A lone arginine stands among the aromatic rings and other side chains that form a site on the bacterial UPF0102 protein OP8BY_2147, the target of an 80-residue minibinder.

Target sequence: MEKDKVGSLPFGRWGEDIAAEYLEKKGFRILDRHFQFHHTEIDLVAHDGQYLVFIEVKTRSSGDFGCPEEAITERKKAHLRRAAEGYLYLNQLNNIDCRFDVISILFSDGQPPAIEHLVNAFE

Starting binder sequence: GYREVEMRRELRVKLRALAREFEKLGYDALFMAYEESMPKGRFRAFIYDEDDRLVEILGSDDEDEFVRKIREYIRELRRR

Predicted structure:
């Protein structure tokens, strides 16, 4: 049974398109999207110079303004680290500098999305 | 990219039992199948120790060989 399939994309996936465009304009080269590793998904994988960057995209709307963006838990970080290791193995990548970035996108009525890019957000 | 797919029910049952054996030995094992064939097979097992370190990756394109490799690795761990 398709959940929310009725022609819709998850709100977070729309944010991923915005994040990818933002990163490309900054000179990143997008390598993969929605990389699945067990029950974990890495939203974007990209090159930034010599770095291989694993990117978590977080979105919220202005209706959530009074609710702080929930921080990435230690358990989530552990899952993302495992997924990143999996990515390196599956793509036969060795001796490459890696980091995790977070892109936060705030959607507000009557305004362009506000983008915050947290370089090397954890680890 | 690599697209993860669901494994056959019979295989999942076997792998659940093997996952419990890893747990008894202090390891965490993740089992996956990918849609497309990969250099070392579309079935993958990622094995982590108690410190969450990746200590072994097993793979095969063949379900029976995959299970056999996992069972052999478990036997090796028991001898340590």
């Amino acid at each position: 049974m398709e959940k929310d399939k009725v022609g819709s994309l998850p709100f977070g996936r729309w944010g991923e398109d915005i994040a990818a465009e933002y990163l490309e304009k900054k000179g990143f080269r997008i390598l993969d999207r929605h990389f699945q590793f067990h029950h974990t998904e890495i939203d974007l994988v990209a090159h930034d110079g010599q770095y291989l960057v694993f990117i978590e995209v977080k979105t919220r709307s202005s209706g959530d303004f009074g609710c702080p963006e929930e921080a990435i838990t230690e358990r989530k970080k552990a899952h993302l680290r495992r997924a990143a290791e999996g990515y390196l193995y599956l793509n036969q990548l060795n001796n490459i500098d890696c980091r995790f970035d977070v892109i936060s996108i705030l959607f507000s009525d009557g305004q362009p999305p506000a983008i915050e890019h947290l370089v090397n957000a954890f680890e | 990219g690599y697209r993860e797919v669901e494994m056959r029910r019979e295989l999942r049952v076997k792998l659940r039992a093997l996952a419990r054996e890893f747990e008894k030995l202090g390891y965490d094992a993740l089992f996956m199948a990918y849609e497309e064939s990969m250099p070392k097979g579309r079935f993958r097992a990622f094995i982590y120790d108690e410190d969450d370190r990746l200590v072994e990756i097993l793979g095969s394109d063949d379900e029976d060989e995959f299970v056999r490799k996992i069972r052999e690795y478990i036997r090796e761990l028991r001898r340590r």

All structures and outcomes here are computed, so statements about binding describe a predicted interface that no experiment has tested.

A target helix presents Arg82, Glu85, Gly86, Tyr89 and Leu90, while a strand and the following loop supply Phe35, Gln36, Phe37 and His38. The binder covers this surface with a small sheet and its loops. Each variant is built from, and compared with, the template, meaning the best design so far. Its mutations are carried forward only if it replaces that template.

## Variant 1: position 48

The mutation p.Tyr48Trp is predicted to impair binding severely. In the template, Tyr48 on the binder's second strand lies against target Arg82. With tryptophan there is no reliable model of the complex, perhaps because the larger ring fits poorly beside the arginine.

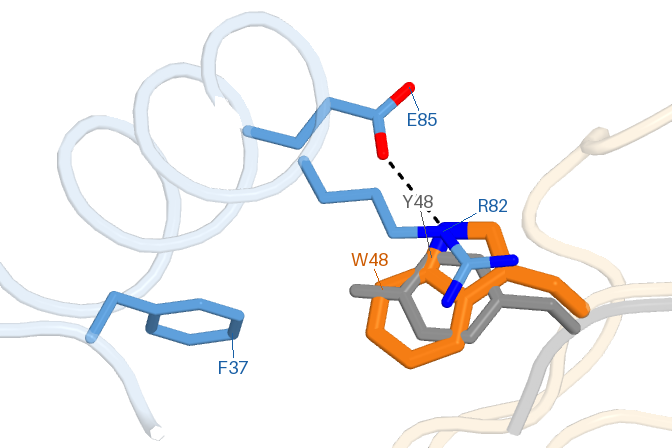
The p.Tyr48Trp site, with the old side chain gray, the new one orange, and target Phe37, Arg82 and Glu85 blue. Each close-up shows one of several predicted models, with close polar atoms joined by dashes; the text goes by what most predictions agree on, which may be fewer bonds.

## Variant 2: positions 40 and 54

With p.Lys40Leu and p.Leu54Ile together, predicted affinity decreases sharply. Both original loop residues make only glancing contact, Lys40 with target Tyr89 and Leu54 with target Glu85. Such light contacts do not explain why the variant cannot be placed with confidence, and neither mutation can be singled out.

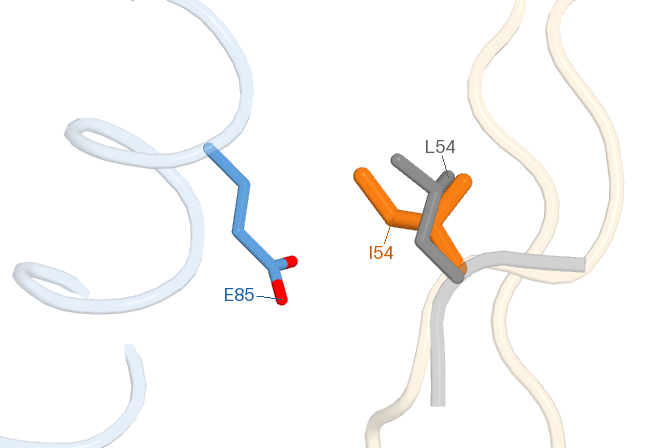
The p.Leu54Ile site near target Glu85, with the variant laid onto the template's pose.

## Variant 3: position 2

The p.Tyr2Asn variant is far inferior by the score. Tyr2, in the binder's N-terminal loop, rests on target Phe35 and Leu90 and hydrogen-bonds to the Leu90 backbone. Asparagine yields no dependable pose, probably because a short polar side chain covers this hydrophobic patch poorly.

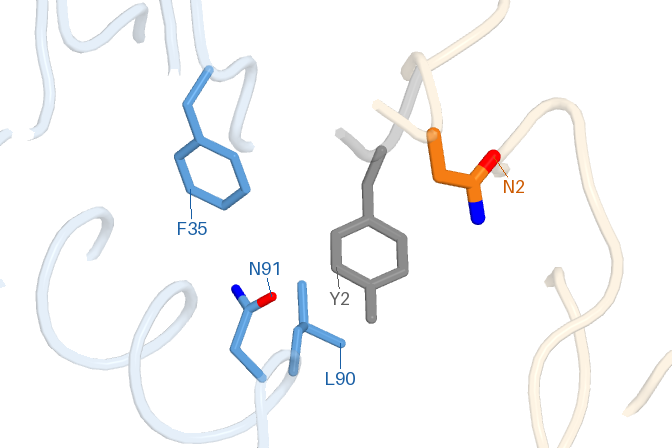
The p.Tyr2Asn site beside target Phe35, Leu90 and Asn91.

## Variant 4: position 34

Introducing p.Tyr34Val is predicted to destabilize the complex. Tyr34 reaches from the binder's first strand to target Leu90, and without it the binding mode becomes uncertain. Valine suits a strand but may be too short to span that distance.

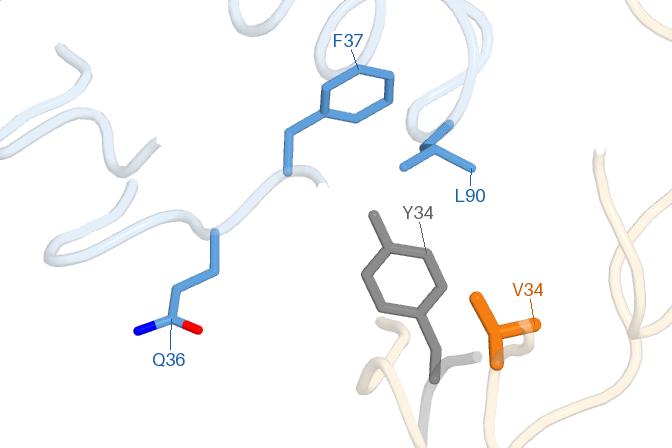
The p.Tyr34Val site with target Gln36, Phe37 and Leu90.

## Variant 5: position 2

The mutation p.Tyr2Ile is predicted to improve binding. Isoleucine keeps the contact with target Leu90 while giving up the Phe35 contact and the backbone hydrogen bond. Taken with the asparagine result, this suggests that nonpolar packing matters more here than the hydrogen bond. Ile2 enters the template.

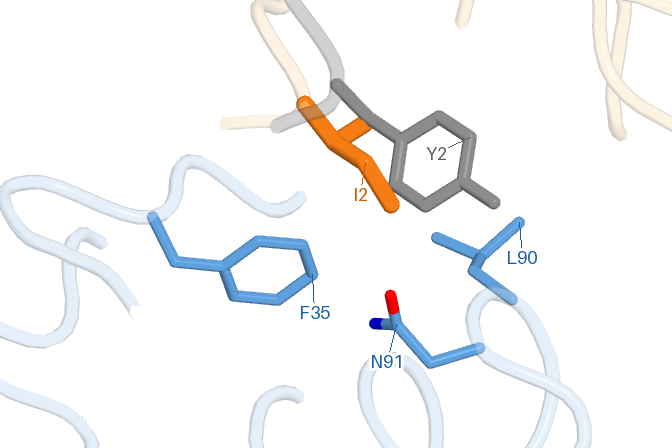
The p.Tyr2Ile site beside target Phe35, Leu90 and Asn91.

## Variant 6: position 44

With p.Arg44Val, predicted affinity increases. Arg44, on the binder's second strand, only grazes target Leu90, whereas valine sits against Tyr89. Nearby, binder Pro39 now meets target Tyr89 and Gln92, and the Lys40 backbone hydrogen-bonds to Tyr89, although binder Glu4 and Phe46 lose their packing against His38 and Leu90, respectively. Removing a long charged side chain may let the loop settle onto the helix. Val44 is carried forward.

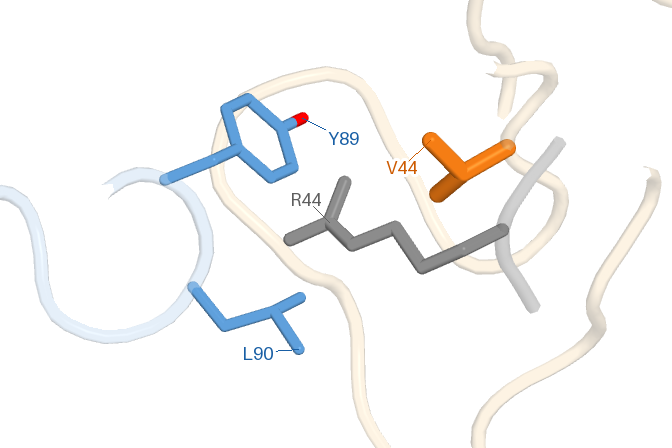
The p.Arg44Val site with target Tyr89 and Leu90.

## Variant 7: positions 32 and 48

The combination of p.Met32Ala and p.Tyr48Trp is inferior by the score. Met32, on the binder's first strand, covers target Phe37 and His38, while alanine scarcely reaches His38. Trp48 stays against target Arg82 and adds a hydrogen bond to Glu85. Elsewhere, binder Met38 gains contact with Tyr89 and Ile2 leaves Leu90. Lost methionine packing is a plausible cost, but tryptophan alone is unfavorable in variant 1, so either mutation may contribute.

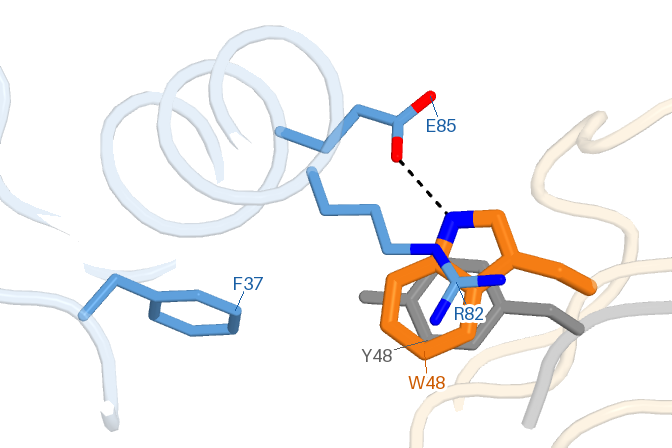
The p.Tyr48Trp site with target Phe37, Arg82 and Glu85.

## Variant 8: positions 32 and 46

Pairing p.Met32Arg with p.Phe46Tyr is predicted to destabilize the complex greatly. Binder Met32 and Phe46 both contact target Phe37 from neighboring strands, and they also reach His38 and Tyr89, respectively. No convincing pose emerges for the variant. Burying a charge or a hydroxyl among these rings may be costly, though the two effects are not separated here.

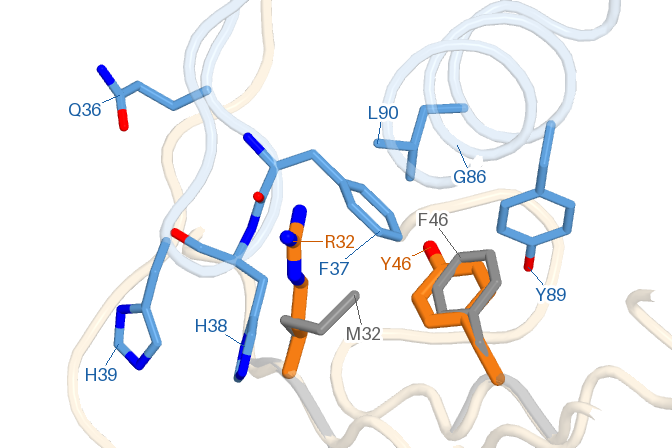
The p.Met32Arg and p.Phe46Tyr sites laid onto the template's pose, near target Phe37, His38, Gly86 and Tyr89.

## Variant 9: position 4

The p.Glu4Gln variant is superior by the score. Like glutamate, glutamine in this binder loop hydrogen-bonds to the backbone of target His38, but it also packs against Gln36 and His38. A neutral amide is easier to remove from water than a carboxylate, which may allow the closer fit. Binder Val44 loses its contact with Tyr89, and Gln4 joins the template.

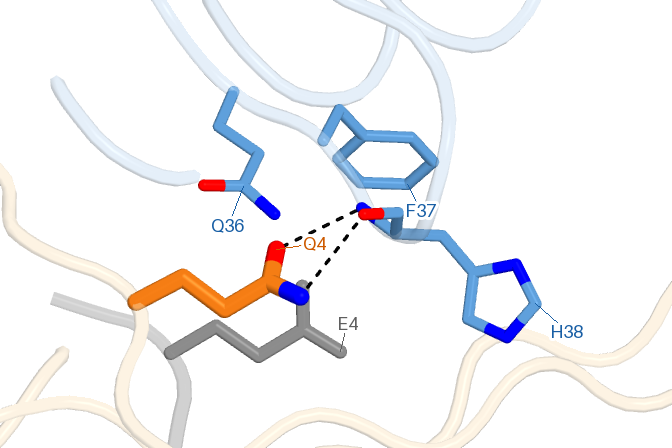
The p.Glu4Gln site alongside target Gln36, Phe37 and His38.

## Variant 10: position 46

With p.Phe46Leu, predicted affinity decreases steeply. Phe46, in the middle of the binder's sheet, bridges target Phe37, Gly86 and Tyr89, and the leucine variant has no trustworthy placement. Hydrophobicity alone appears insufficient, and a broad, flat ring may be needed to fill the space over the glycine.

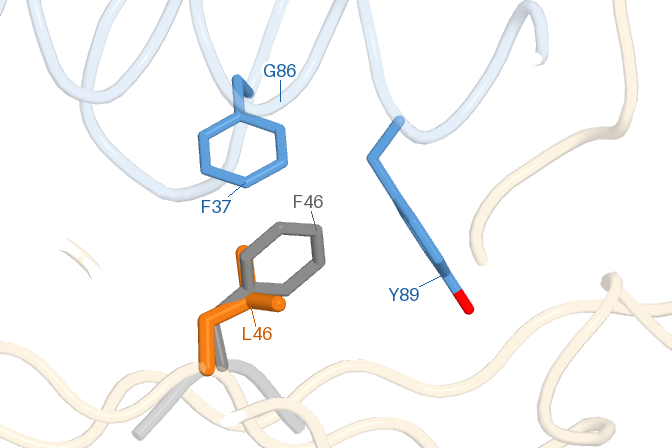
The p.Phe46Leu site among target Phe37, Gly86 and Tyr89.

## Variant 11: position 28

Introducing p.Asp28Ser is predicted to impair binding greatly. Asp28, on the binder's first strand, forms a salt bridge with target Arg82. Neutral serine leaves the complex poorly defined, which suggests that this charge pair helps to locate the binder.

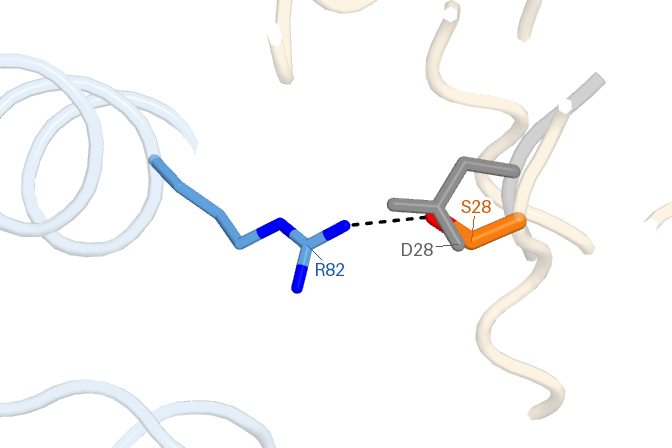
The p.Asp28Ser site opposite target Arg82.

## Variant 12: positions 31 and 40

Together, p.Phe31Gln and p.Lys40Leu are predicted to destabilize the complex. Binder position 31, on the first strand, only brushes target His38 with either residue. Leu40 retains lysine's packing against target Tyr89 but lacks its backbone hydrogen bond. A shifted loop could be responsible, as could an effect of Gln31 on the binder's own fold.

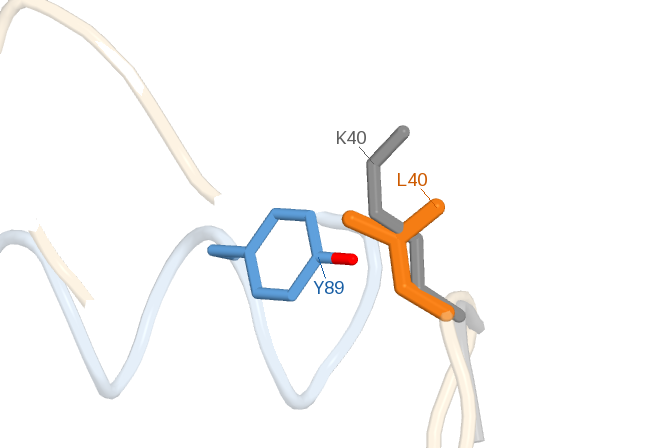
The p.Lys40Leu site next to target Tyr89.

## Variant 13: position 1

The mutation p.Gly1Lys leaves predicted affinity essentially unchanged. The binder's terminal glycine hardly meets target Asp32, while lysine forms a salt bridge with it. An ion pair on a flexible, hydrated chain end probably contributes little. The template keeps Gly1.

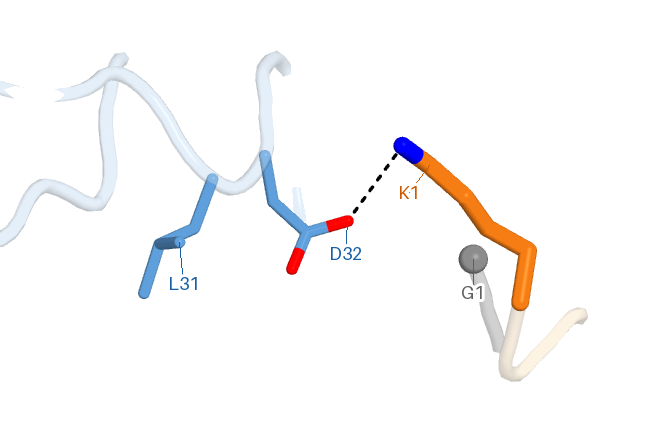
The p.Gly1Lys site near target Leu31 and Asp32.

## Variant 14: positions 2 and 31

The variant carrying p.Ile2His and p.Phe31Asn is inferior by the score. His2 preserves the contact with target Leu90 and adds hydrogen bonds to its backbone and to Asn91, while position 31 remains marginal to His38. Binder Val44 regains Tyr89, but Gln4 no longer packs against Gln36 or His38. The new hydrogen bonds apparently do not offset the costs, which cannot be assigned to one mutation.

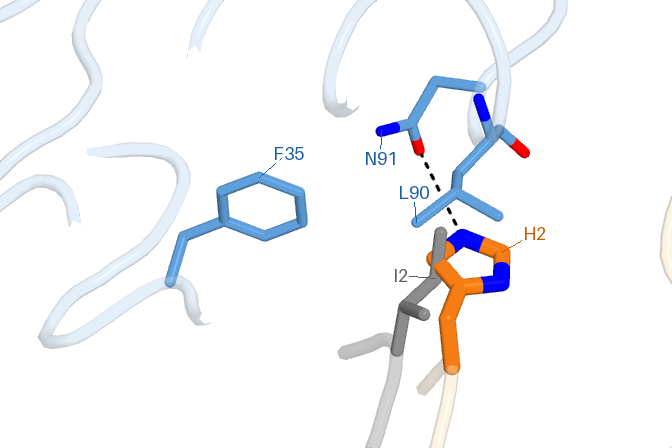
The p.Ile2His site beside target Phe35, Leu90 and Asn91.

## Variant 15: position 28

The p.Asp28Glu variant is about level with the template by the score. Glutamate preserves the salt bridge to target Arg82. Set beside the serine result, this implies that negative charge matters more than side-chain length. Asp28 stays.

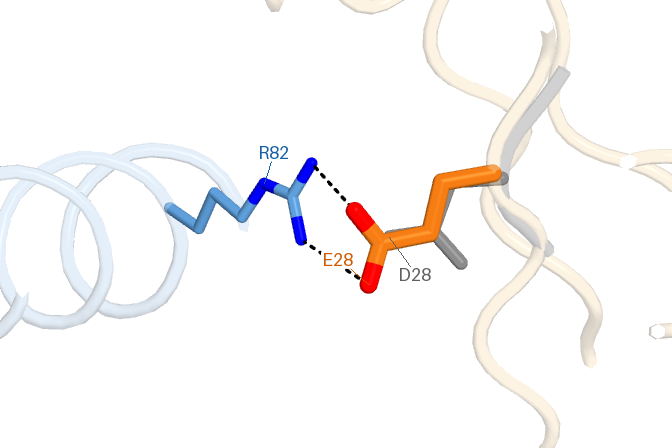
The p.Asp28Glu site opposite target Arg82.

## Variant 16: positions 44 and 57

Pairing p.Val44Tyr with p.Ile57Val is predicted to stabilize the complex. Val44 has no persistent target contact in the template, whereas tyrosine reaches Leu90. On the binder's third strand, Val57 maintains isoleucine's contact with target Tyr89. Binder Ile2 gains Phe35, Phe46 exchanges Gly86 for Leu90, and Pro39 leaves Tyr89. Fuller burial of Leu90 may explain the gain, but neither mutation is tested alone. Both are carried forward.

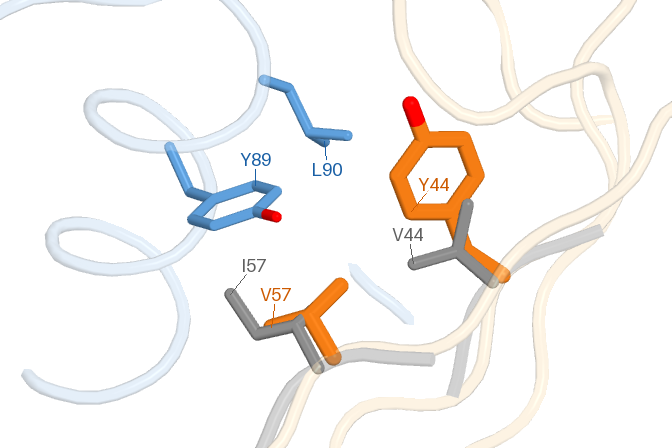
The p.Val44Tyr and p.Ile57Val sites with target Tyr89 and Leu90.

## Variant 17: position 46

The mutation p.Phe46Tyr is predicted to impair binding severely. Binder Phe46 now nestles among target Phe37, Tyr89 and Leu90, and adding a hydroxyl leaves no credible pose. Together with the leucine result, this points to a snug nonpolar pocket matched to phenylalanine.

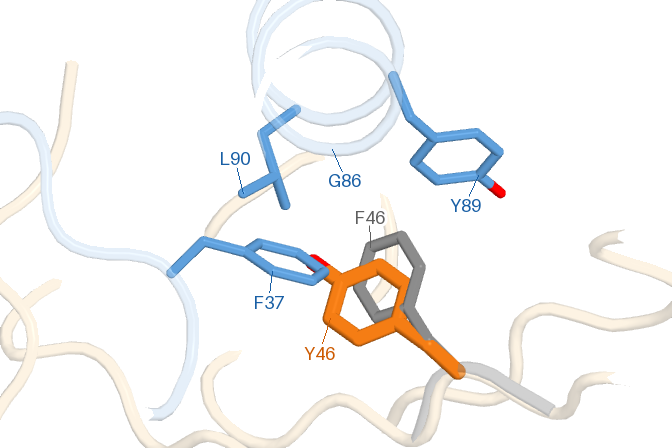
The p.Phe46Tyr site laid onto the template's pose, with target Phe37, Gly86, Tyr89 and Leu90.

## Variant 18: position 39

With p.Pro39Leu, predicted affinity holds about steady. Proline in this binder loop touches target Gln92, and leucine reaches Tyr89 as well. New hydrogen bonds link binder Gln4 and Tyr34 to target Gln36, and Lys40 to Tyr89, while Ile2 loses Leu90. The contacts do not explain the lack of benefit, and Pro39 remains.

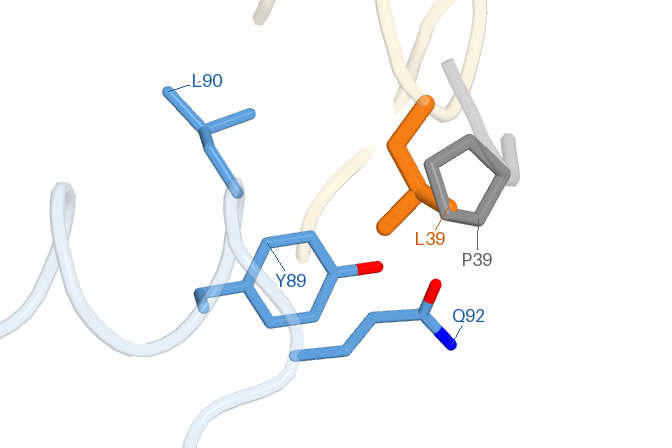
The p.Pro39Leu site near target Tyr89, Leu90 and Gln92.

## What the target wants

The best design is variant 16, which carries p.Tyr2Ile, p.Glu4Gln, p.Arg44Tyr and p.Ile57Val relative to the start. It is far superior to the start by the score, and its interface is predicted with confidence.

Final binder sequence: GIRQVEMRRELRVKLRALAREFEKLGYDALFMAYEESMPKGRFYAFIYDEDDRLVEVLGSDDEDEFVRKIREYIRELRRR

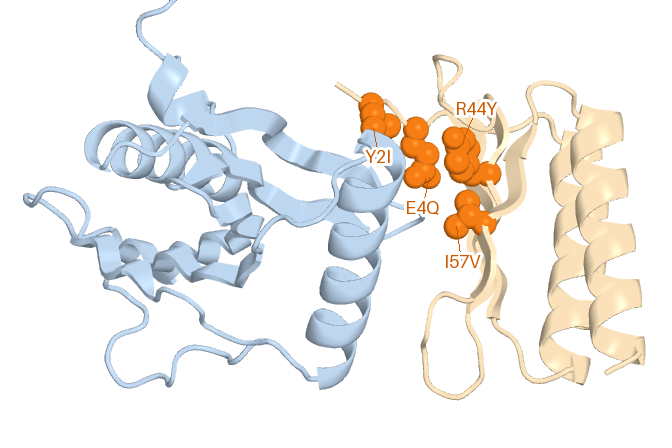
The final complex, with the target pale blue, the binder pale orange and the side chains that differ from the start as orange spheres.

The predictions favor a nonpolar center built on binder Phe46, set among target Phe37, Tyr89 and Leu90. Around it, binder Ile2, Tyr34, Met38 and Tyr44 enclose Leu90, Val57 meets Tyr89, and Leu30 and Met32 cover His38. At the polar edges, the models prefer a neutral amide to an acid at binder position 4. They also favor an acid of either length at position 28, which joins binder Asp52 and Tyr48 around target Arg82.

The predictions argue against leucine or tyrosine at binder position 46, tryptophan at 48, serine at 28, valine at 34, asparagine at 2 and arginine at 44. Replacing Met32, Phe31 or Lys40 is also suspect, though the evidence comes only from paired mutations. Extra hydrogen bonds or a salt bridge at the rim bring no evident predicted gain, so close nonpolar packing and the charge pairing with target Arg82 come first.